# Fitting an antibody to a DUF3263 protein

How can an antibody cover nonpolar patches on a helical surface while accommodating the charged side chains and exposed backbone around them? This site on a DUF3263 domain-containing protein from Cytophagales poses that problem. All structures and binding effects described here are predicted by computer, and none is measured in a laboratory.

Target sequence: MVVSKNIEQSLRERLAQTEGGIKAAAALGGISERAAQKIMRFENVTQPTYDAFINGLDRLELAELQRRQENERKAVSKSLVA

Starting antibody Fv: VH: EVQLEQSGAELMKPGASVKISCKATGYTDTYYIEEWIKQRPGHSLEWIGEIVEFLDFIYYNEKVKGKVTFTADASSNTAYMQLSSLTSEDSAVYYCARKENGNVYWGQGTTLTVSS VL: DIELTQSPATLSVTPGDSVSLSCRASQSVSFYLHWYQQKSHESPRLLIKYASELESGIPSRFSGSGSGTDFTLSINSVETEDFGVYFCQQSRSLPITFGGGTKLDIK

In silico complex, binder last:
């Protein structure tokens, strides 16, 4: 499968909000960085490869959300003490 | 190519603690996931948990929560798994594995025997 | 936890036979199903990833198929080095889980 320009732009925006970006999502999805790069360059990949990348990105975003929630709790604690 | 070398076999008494090491050699990427797997004799493989090194994230299987602690020494590229309050049910072969750049690498396994 | 059920538990064959090993998941794992081979006193070896993708260096006599809940590992013309235990593993959901294994024995 080949991603559309709109899908690629959406993925690029999601990846830009993560630490490690495409490499991190690829690692969490269990695919090579090369395979992830093919997706982002509109090259043909298998559906399982694409699904693995999206799963990795979902996991990466969950980890970032958990990190933000922990940082917000710490900031509130500092504010209450100060 | 990554190679994983685990520490040697351990013979332990119930109630003790043990620390198993897993040293990675060869060229390694900073974006890898380290996994730990248990295999009791005659049983299937059981996933203990994983370390997502680049996010400082550790996940433990709920079944081993409180028994297992993962640590690492980045300077020596070595990961550790500590098992506490050992029982005979902890007797198994323990594997470390690393997912890196679409590949999976396995250590040779560490045999732990817990007997009174 | 997603349970993986492998069948048969043991399969006895003569070299040259073709075989199929089954793995059934308790709920859909989509394509996130992988196959491992383990020989006595060795660590597991990845054969097939994402249901059907052959791992680099694995002989083409191995193939995988299926999606969702039903998966098959096929070995065309079994060779003597293929005897051992085969495990399926899902990576759809944490915790990662393995099937109980199918032992491939020489007849």
């Amino acid at each position: 499968m080949v991603v559309s320009k709109n899908i690629e732009q959406s993925l690029r925006e999601r990846l830009a909000q993560t630490e490690g970006g495409i490499k991190a999502a690829a690692a969490l999805g269990g695919i090579s960085e090369r395979a992830a790069q093919k997706i982002m360059r509109f090259e043909n990949v298998t559906q399982p490869t694409y699904d693995a990348f999206i799963n990795g990105l979902d996991r990466l975003e969950l980890a970032e959300l958990q990190r933000r929630q922990e940082n917000e709790r710490k900031a509130v604690s500092k504010s209450l003490v100060a | 190519e990554v190679q994983l070398e685990q520490s040697g076999a351990e013979l332990m008494k119930p109630g003790a603690s043990v620390k198993i090491s897993c040293k990675a050699t060869g060229y390694t990427d900073t974006y890898y996931i380290e996994e730990w797997i248990k295999q009791r004799p005659g049983h299937s493989l059981e996933w203990i948990g994983e370390i997502v090194e680049f996010l400082d994230f550790i996940y433990y299987n709920e079944k081993v929560k409180g028994k297992v602690t993962f640590t690492a020494d980045a300077s020596s590229n070595t990961a550790y798994m500590q098992l506490s309050s050992l029982t005979s049910e902890d007797s198994a072969v323990y594997y470390c594995a690393r997912k890196e750049n679409g590949n999976v690498y396995w250590g040779q396994g560490t045999t732990l025997t817990v007997s009174s | 936890d997603i349970e993986l059920t492998q069948s048969p538990a043991t399969l006895s064959v003569t070299p040259g036979d073709s075989v199929s090993l089954s793995c059934r998941a308790s709920q859909s794992v989509s394509f996130y199903l992988h196959w491992y081979q383990q020989k006595s006193h060795e660590s597991p070896r990845l054969l097939i990833k994402y249901a059907s993708e052959l791992e680099s260096g694995i002989p083409s006599r191995f193939s995988g198929s299926g999606s969702g809940t039903d998966f098959t590992l096929s070995i065309n013309s079994v060779e003597t080095e293929d005897f051992g235990v085969y495990f399926c593993q899902q990576s759809r959901s944490l915790p990662i889980t393995f099937g109980g294994g199918t032992k491939l024995d020489i007849k």

Antibody residues are marked VH or VL and numbered sequentially along each chain.

## Mutant 1

VH L55 lies against target L60 and forms a backbone hydrogen bond to R67, while VL E53 hydrogen-bonds to target T46 and T49. What follows from L to E at VH position 55 with E to D at VL position 53?

The result is a large predicted loss, and the starting sequence remains the working design. No reliable bound arrangement emerges. A charge beside nonpolar surface may be costly, or the shorter aspartate may fall short of the threonines.

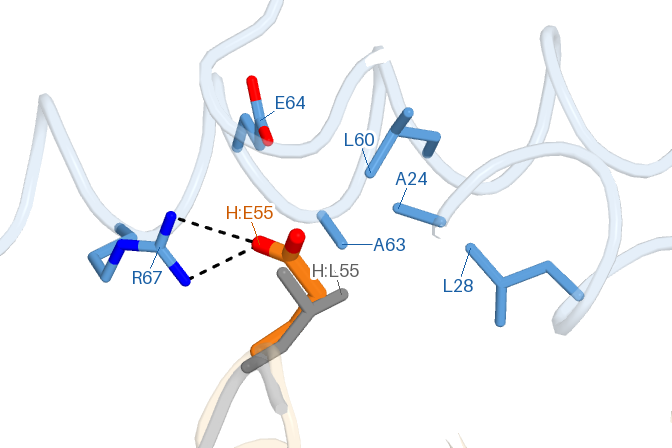
L to E at VH position 55 near target L28, L60 and R67, with the old side chain gray, the new one orange and target residues blue. Here and below, any dashes link polar atoms that lie close in one sampled model; the text follows the consensus of the predictions, so the two can differ.

## Mutant 2

VH F57 grazes target Q66, while VH N101 rests on target S32 and hydrogen-bonds to the E33 backbone. How do F to K at VH position 57 and N to D at VH position 101 fare?

This pair is predicted to bind far better and enters the working design. Both new residues keep the old contacts, although VH V52 leaves target L28 and VH L55 leaves target L60. The contacts do not explain the gain, and neither replacement can take sole credit.

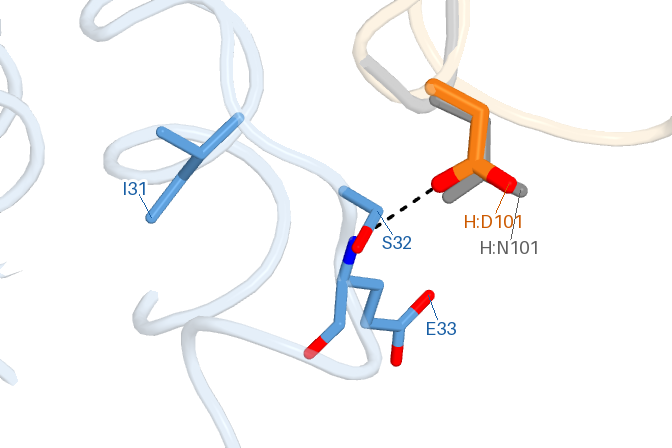
N to D at VH position 101, beside target I31, S32 and E33.

## Mutant 3

VH Y31 lies against target K23 and A24. What does Y to E at VH position 31 do?

It is predicted to be severely damaging and is dropped. The complex cannot be modelled with confidence. Glutamate could in principle pair with the lysine, but lost packing and the cost of stripping water from an acid may outweigh that attraction.

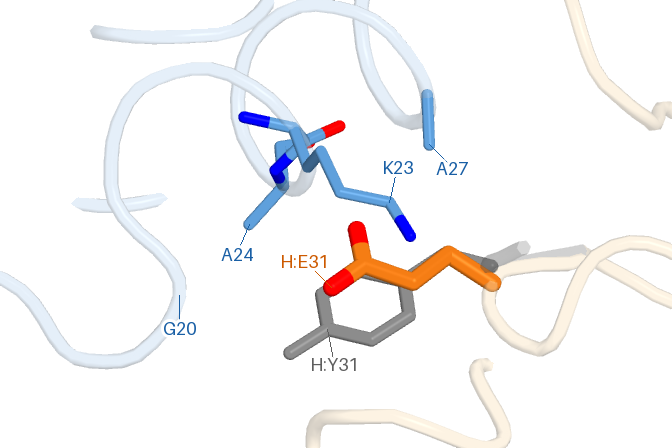
Y to E at VH position 31, beside target K23 and A24.

## Mutant 4

VH Y31 still covers target K23 and A24, and VH L55 now meets target L28. What about Y to D at VH position 31 with L to I at VH position 55?

Predicted binding is worse, so neither is kept. VH I55 retains target L28 and VH K57 gains target A63, but VH D31 packs against only target K23. Uncovering A24 with a short acid is a plausible cause, though the isoleucine may contribute.

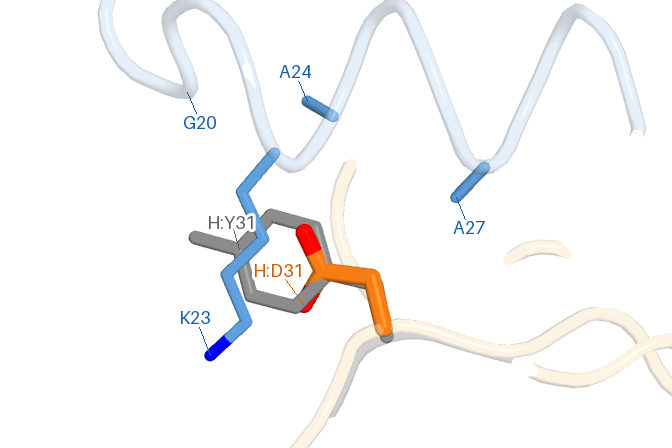
Y to D at VH position 31, near target G20, K23, A24 and A27.

## Mutant 5

VL S91 only brushes target N55. Does S to T at VL position 91 matter?

The replacement is predicted to be tolerated, with no clear gain, and serine stays. Threonine makes the same glancing contact, suggesting that its extra methyl group finds little to cover.

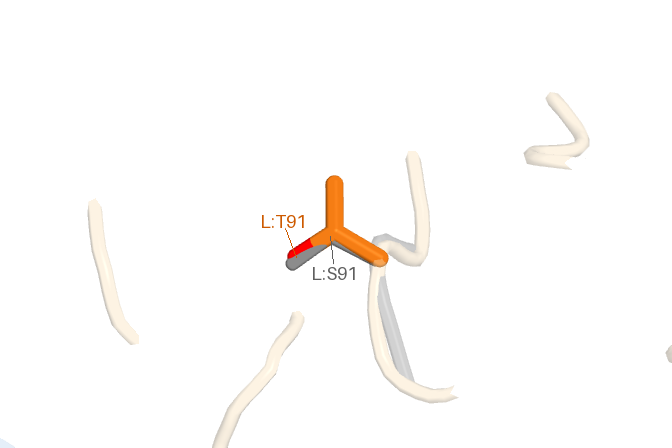
S to T at VL position 91, with no target residue close enough to show.

## Mutant 6

VH F54 covers target A24, A27 and L28, while VH D101 meets target S32 and the E33 backbone. What comes of F to Y at VH position 54 with D to T at VH position 101?

A large predicted loss rules out the pair, and no dependable complex is obtained. The added hydroxyl may suit the nonpolar patch poorly, or branched threonine may disrupt the backbone hydrogen bond.

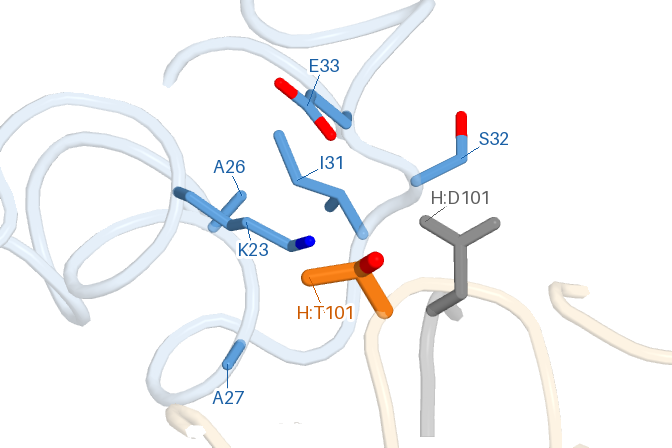
D to T at VH position 101, near target I31, S32 and E33.

## Mutant 7

VH G102 skims target G30, I31 and S32. VL Y50 hydrogen-bonds to the backbone of target G29 and G30 and packs against I31 and A52. How does the design respond to G to D at VH position 102 with Y to Q at VL position 50?

It is predicted to bind worse, and the working design stands. VH D102 packs against target I31, but VL Q50 only grazes the target, and VL E53 loses its bond to target T46. Either reduced packing or an acid pressed against isoleucine could be responsible.

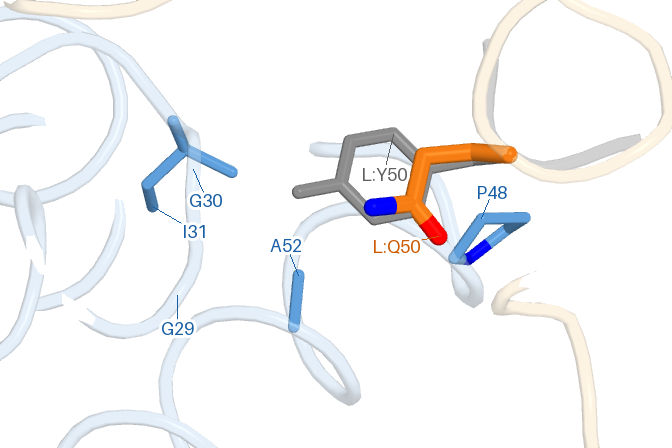
Y to Q at VL position 50, near target G29, G30, I31 and A52.

## Mutant 8

VH D29 lightly touches target K23, and VL Y50 still meets the target's G29 to I31 loop and A52. What happens with D to E at VH position 29 and Y to G at VL position 50?

Predicted binding is about unchanged, and neither is adopted. VH E29 has no lasting contact, VL G50 just brushes target P48, and VL E53 again loses target T46. Unless the replacements offset each other, the tyrosine's hydrogen bonds seem to add little.

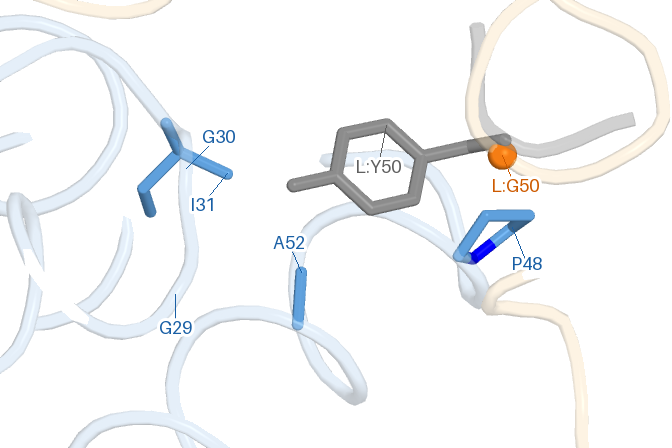
Y to G at VL position 50, near target G29, G30 and P48.

## Mutant 9

VL Y50 retains those loop hydrogen bonds and its packing against target I31 and A52. What is the effect of Y to L at VL position 50 alone?

It is predicted to be advantageous and joins the working design. Leucine trades those contacts for packing against target P48. A compact nonpolar side chain may suit the proline ring while avoiding the cost of burying a hydroxyl.

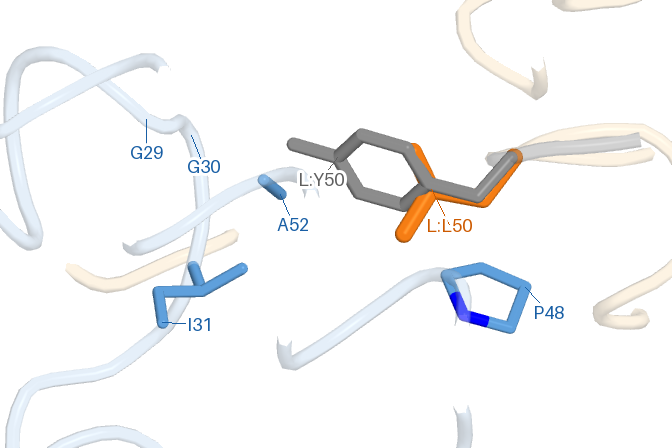
Y to L at VL position 50, near target I31, P48 and A52.

## Mutant 10

VL F31 rests on target P48, and VL R92 grazes target N55. How do F to S at VL position 31 and R to D at VL position 92 perform?

They bring a predicted loss and are discarded. Both contacts persist, so the cause is uncertain. Serine probably covers less of the proline, and the new acid may be unwelcome near target D51.

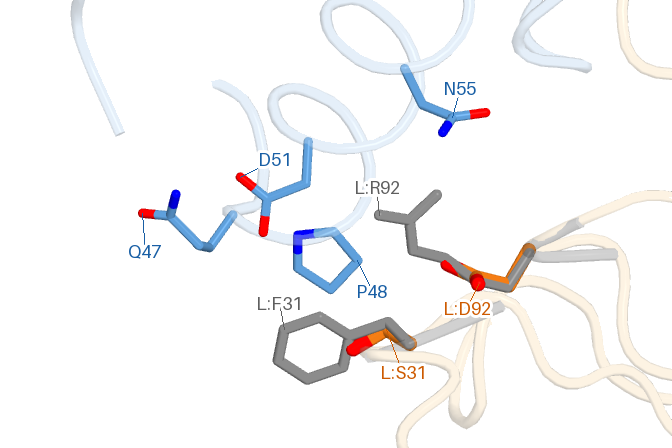
F to S at VL position 31 and R to D at VL position 92, with target Q47, P48, D51 and N55.

## Mutant 11

VH Y31 meets target G20, K23 and A24, and VH K57 brushes target Q66. VL Y32 hydrogen-bonds to the backbone of target D51 and A52 and packs against A52 and N55. What results from Y to K at VH position 31, K to Q at VH position 57 and Y to Q at VL position 32?

Together they give a predicted gain and are carried forward. VH K31 packs against target K23 and A24, VH Q57 skims target A63 and R67, and VL Q32 keeps the old packing while hydrogen-bonding to target N55.

Elsewhere, VL S30 bonds to target D51 and VL F31 reaches target Q47. The VH D29 salt bridge to target K23 and the VL E53 bond to target T46 disappear, and VH D101 sits near the like-charged target E33. The new VL contacts may outweigh these costs, but this mutant isolates no replacement.

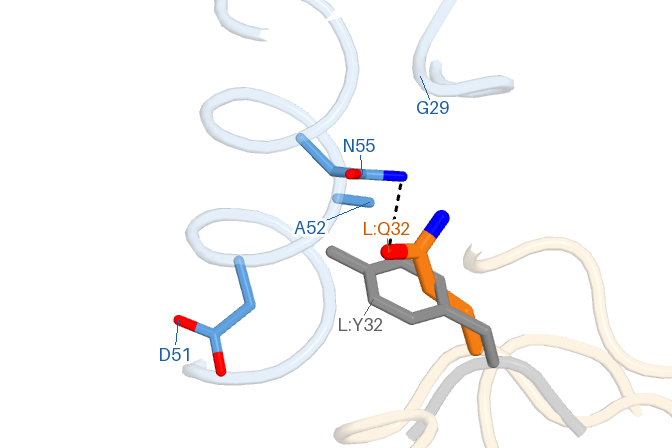
Y to Q at VL position 32, beside target D51, A52 and N55.

## Mutant 12

VH D101 touches target S32 and bonds to the E33 backbone, close to that residue's charge, while VH G102 skims the adjoining loop. What about D to I at VH position 101 with G to D at VH position 102?

The pair is predicted to be damaging and is set aside. VH I101 packs against target S32 and E33 without the hydrogen bond, VH D102 grazes target S32, and VL L50 loses target P48. Relieving repulsion may not repay those losses. Aspartate at VH position 102 is also suspect, since mutant 7 shares it.

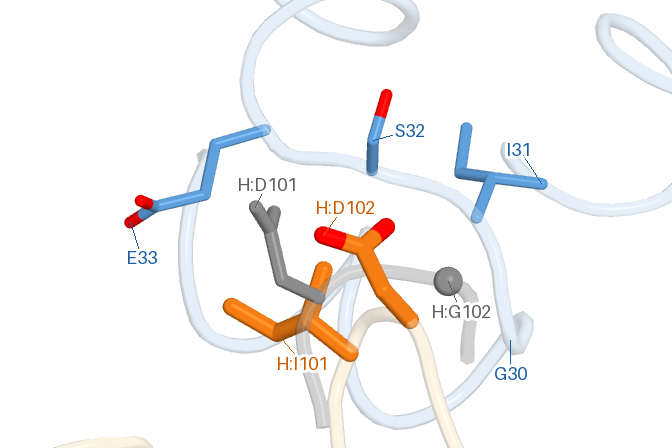
D to I at VH position 101 and G to D at VH position 102, with target G30 through E33.

## Mutant 13

VH K31 lies along target K23 and A24. What does the reversal, K to Y at VH position 31, change?

The predicted effect is neutral, and lysine stays. Tyrosine covers the same residues, and the close approach of charges between VH D101 and target E33 disappears. Either a ring or lysine's hydrocarbon stem apparently serves, suggesting that mutant 11 owes its gain to one or both of its other replacements.

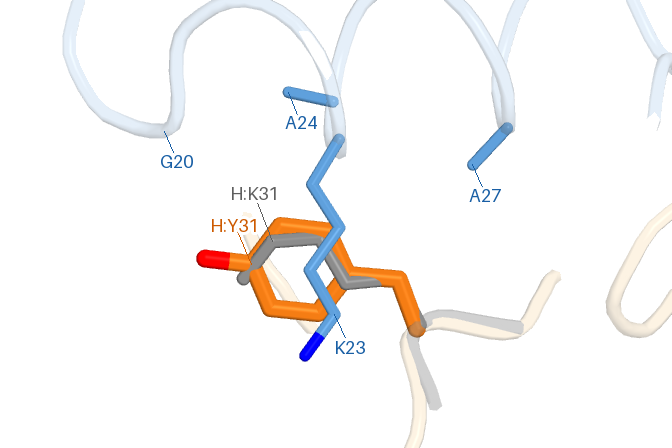
K to Y at VH position 31, beside target K23 and A24.

## Mutant 14

VL S30 hydrogen-bonds to target D51. How does S to R at VL position 30 compare?

Arginine is predicted to be tolerated without clear benefit, so the working design keeps serine. A salt bridge to target D51 forms, but dehydrating and immobilizing a long charged side chain may cancel its value.

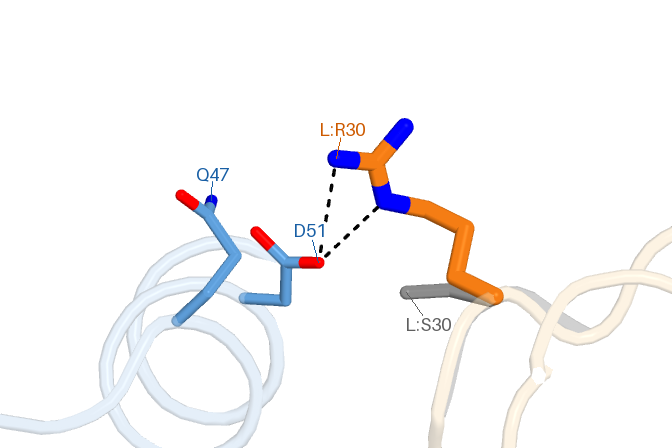
S to R at VL position 30, near target Q47 and D51.

## Mutant 15

VL F31 covers target Q47 and P48, while VL Q32 packs against target A52 and N55 and bonds to the latter. What follows from F to L at VL position 31 with Q to F at VL position 32?

This mutant is predicted to bind worse and is not kept. VL L31 retains only target P48, and VL F32 covers target D51, A52 and N55 without a hydrogen bond. VL S30 loses target D51 and VL R92 loses target N55, although VL L50 gains target A52 and VL E53 regains target T46. The additions probably fail to compensate for the broken polar network and the missing ring at VL position 31.

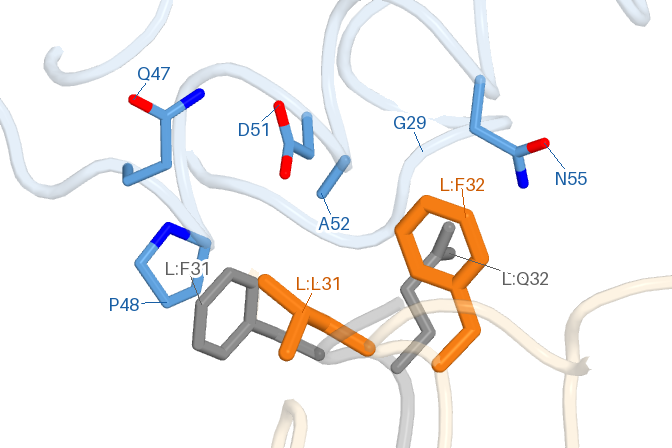
F to L at VL position 31 and Q to F at VL position 32, with target Q47, P48, D51, A52 and N55.

## What this target wants

The best design is mutant 11, predicted to bind far better than the start. It carries VH K31, Q57 and D101 with VL Q32 and L50.

Final sequence: VH: EVQLEQSGAELMKPGASVKISCKATGYTDTKYIEEWIKQRPGHSLEWIGEIVEFLDQIYYNEKVKGKVTFTADASSNTAYMQLSSLTSEDSAVYYCARKEDGNVYWGQGTTLTVSS VL: DIELTQSPATLSVTPGDSVSLSCRASQSVSFQLHWYQQKSHESPRLLIKLASELESGIPSRFSGSGSGTDFTLSINSVETEDFGVYFCQQSRSLPITFGGGTKLDIK

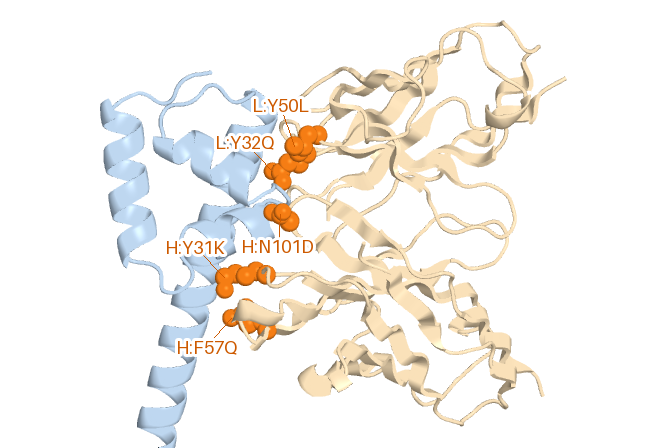
The final complex, with the target pale blue, the binder pale orange and side chains that differ from the start as orange spheres.

The predictions favor nonpolar cover in two places. VH I33, F54 and L55 gather around target L28, with F54 extending to target A24 and A27, while VL F31 and L50 meet target P48. Leucine at VL position 50 is the only replacement with a predicted gain on its own.

Around these patches, the favored design uses polar partners: VH D101 for the target E33 backbone, VL S30 for target D51, and VL Q32 and the VL R92 backbone for target N55. VH E50 forms a salt bridge with target R59 and VL L94 packs against it, though neither position is varied. VH position 31 accepts tyrosine or lysine over target K23 and A24.

The predictions argue against an acid at VH position 31, despite the neighboring target lysine. More tentatively, because the evidence comes from paired replacements, they disfavor acids at VH positions 55 and 102, a hydroxyl on VH F54, branched residues at VH position 101, smaller side chains at VL position 31 and phenylalanine at VL position 32.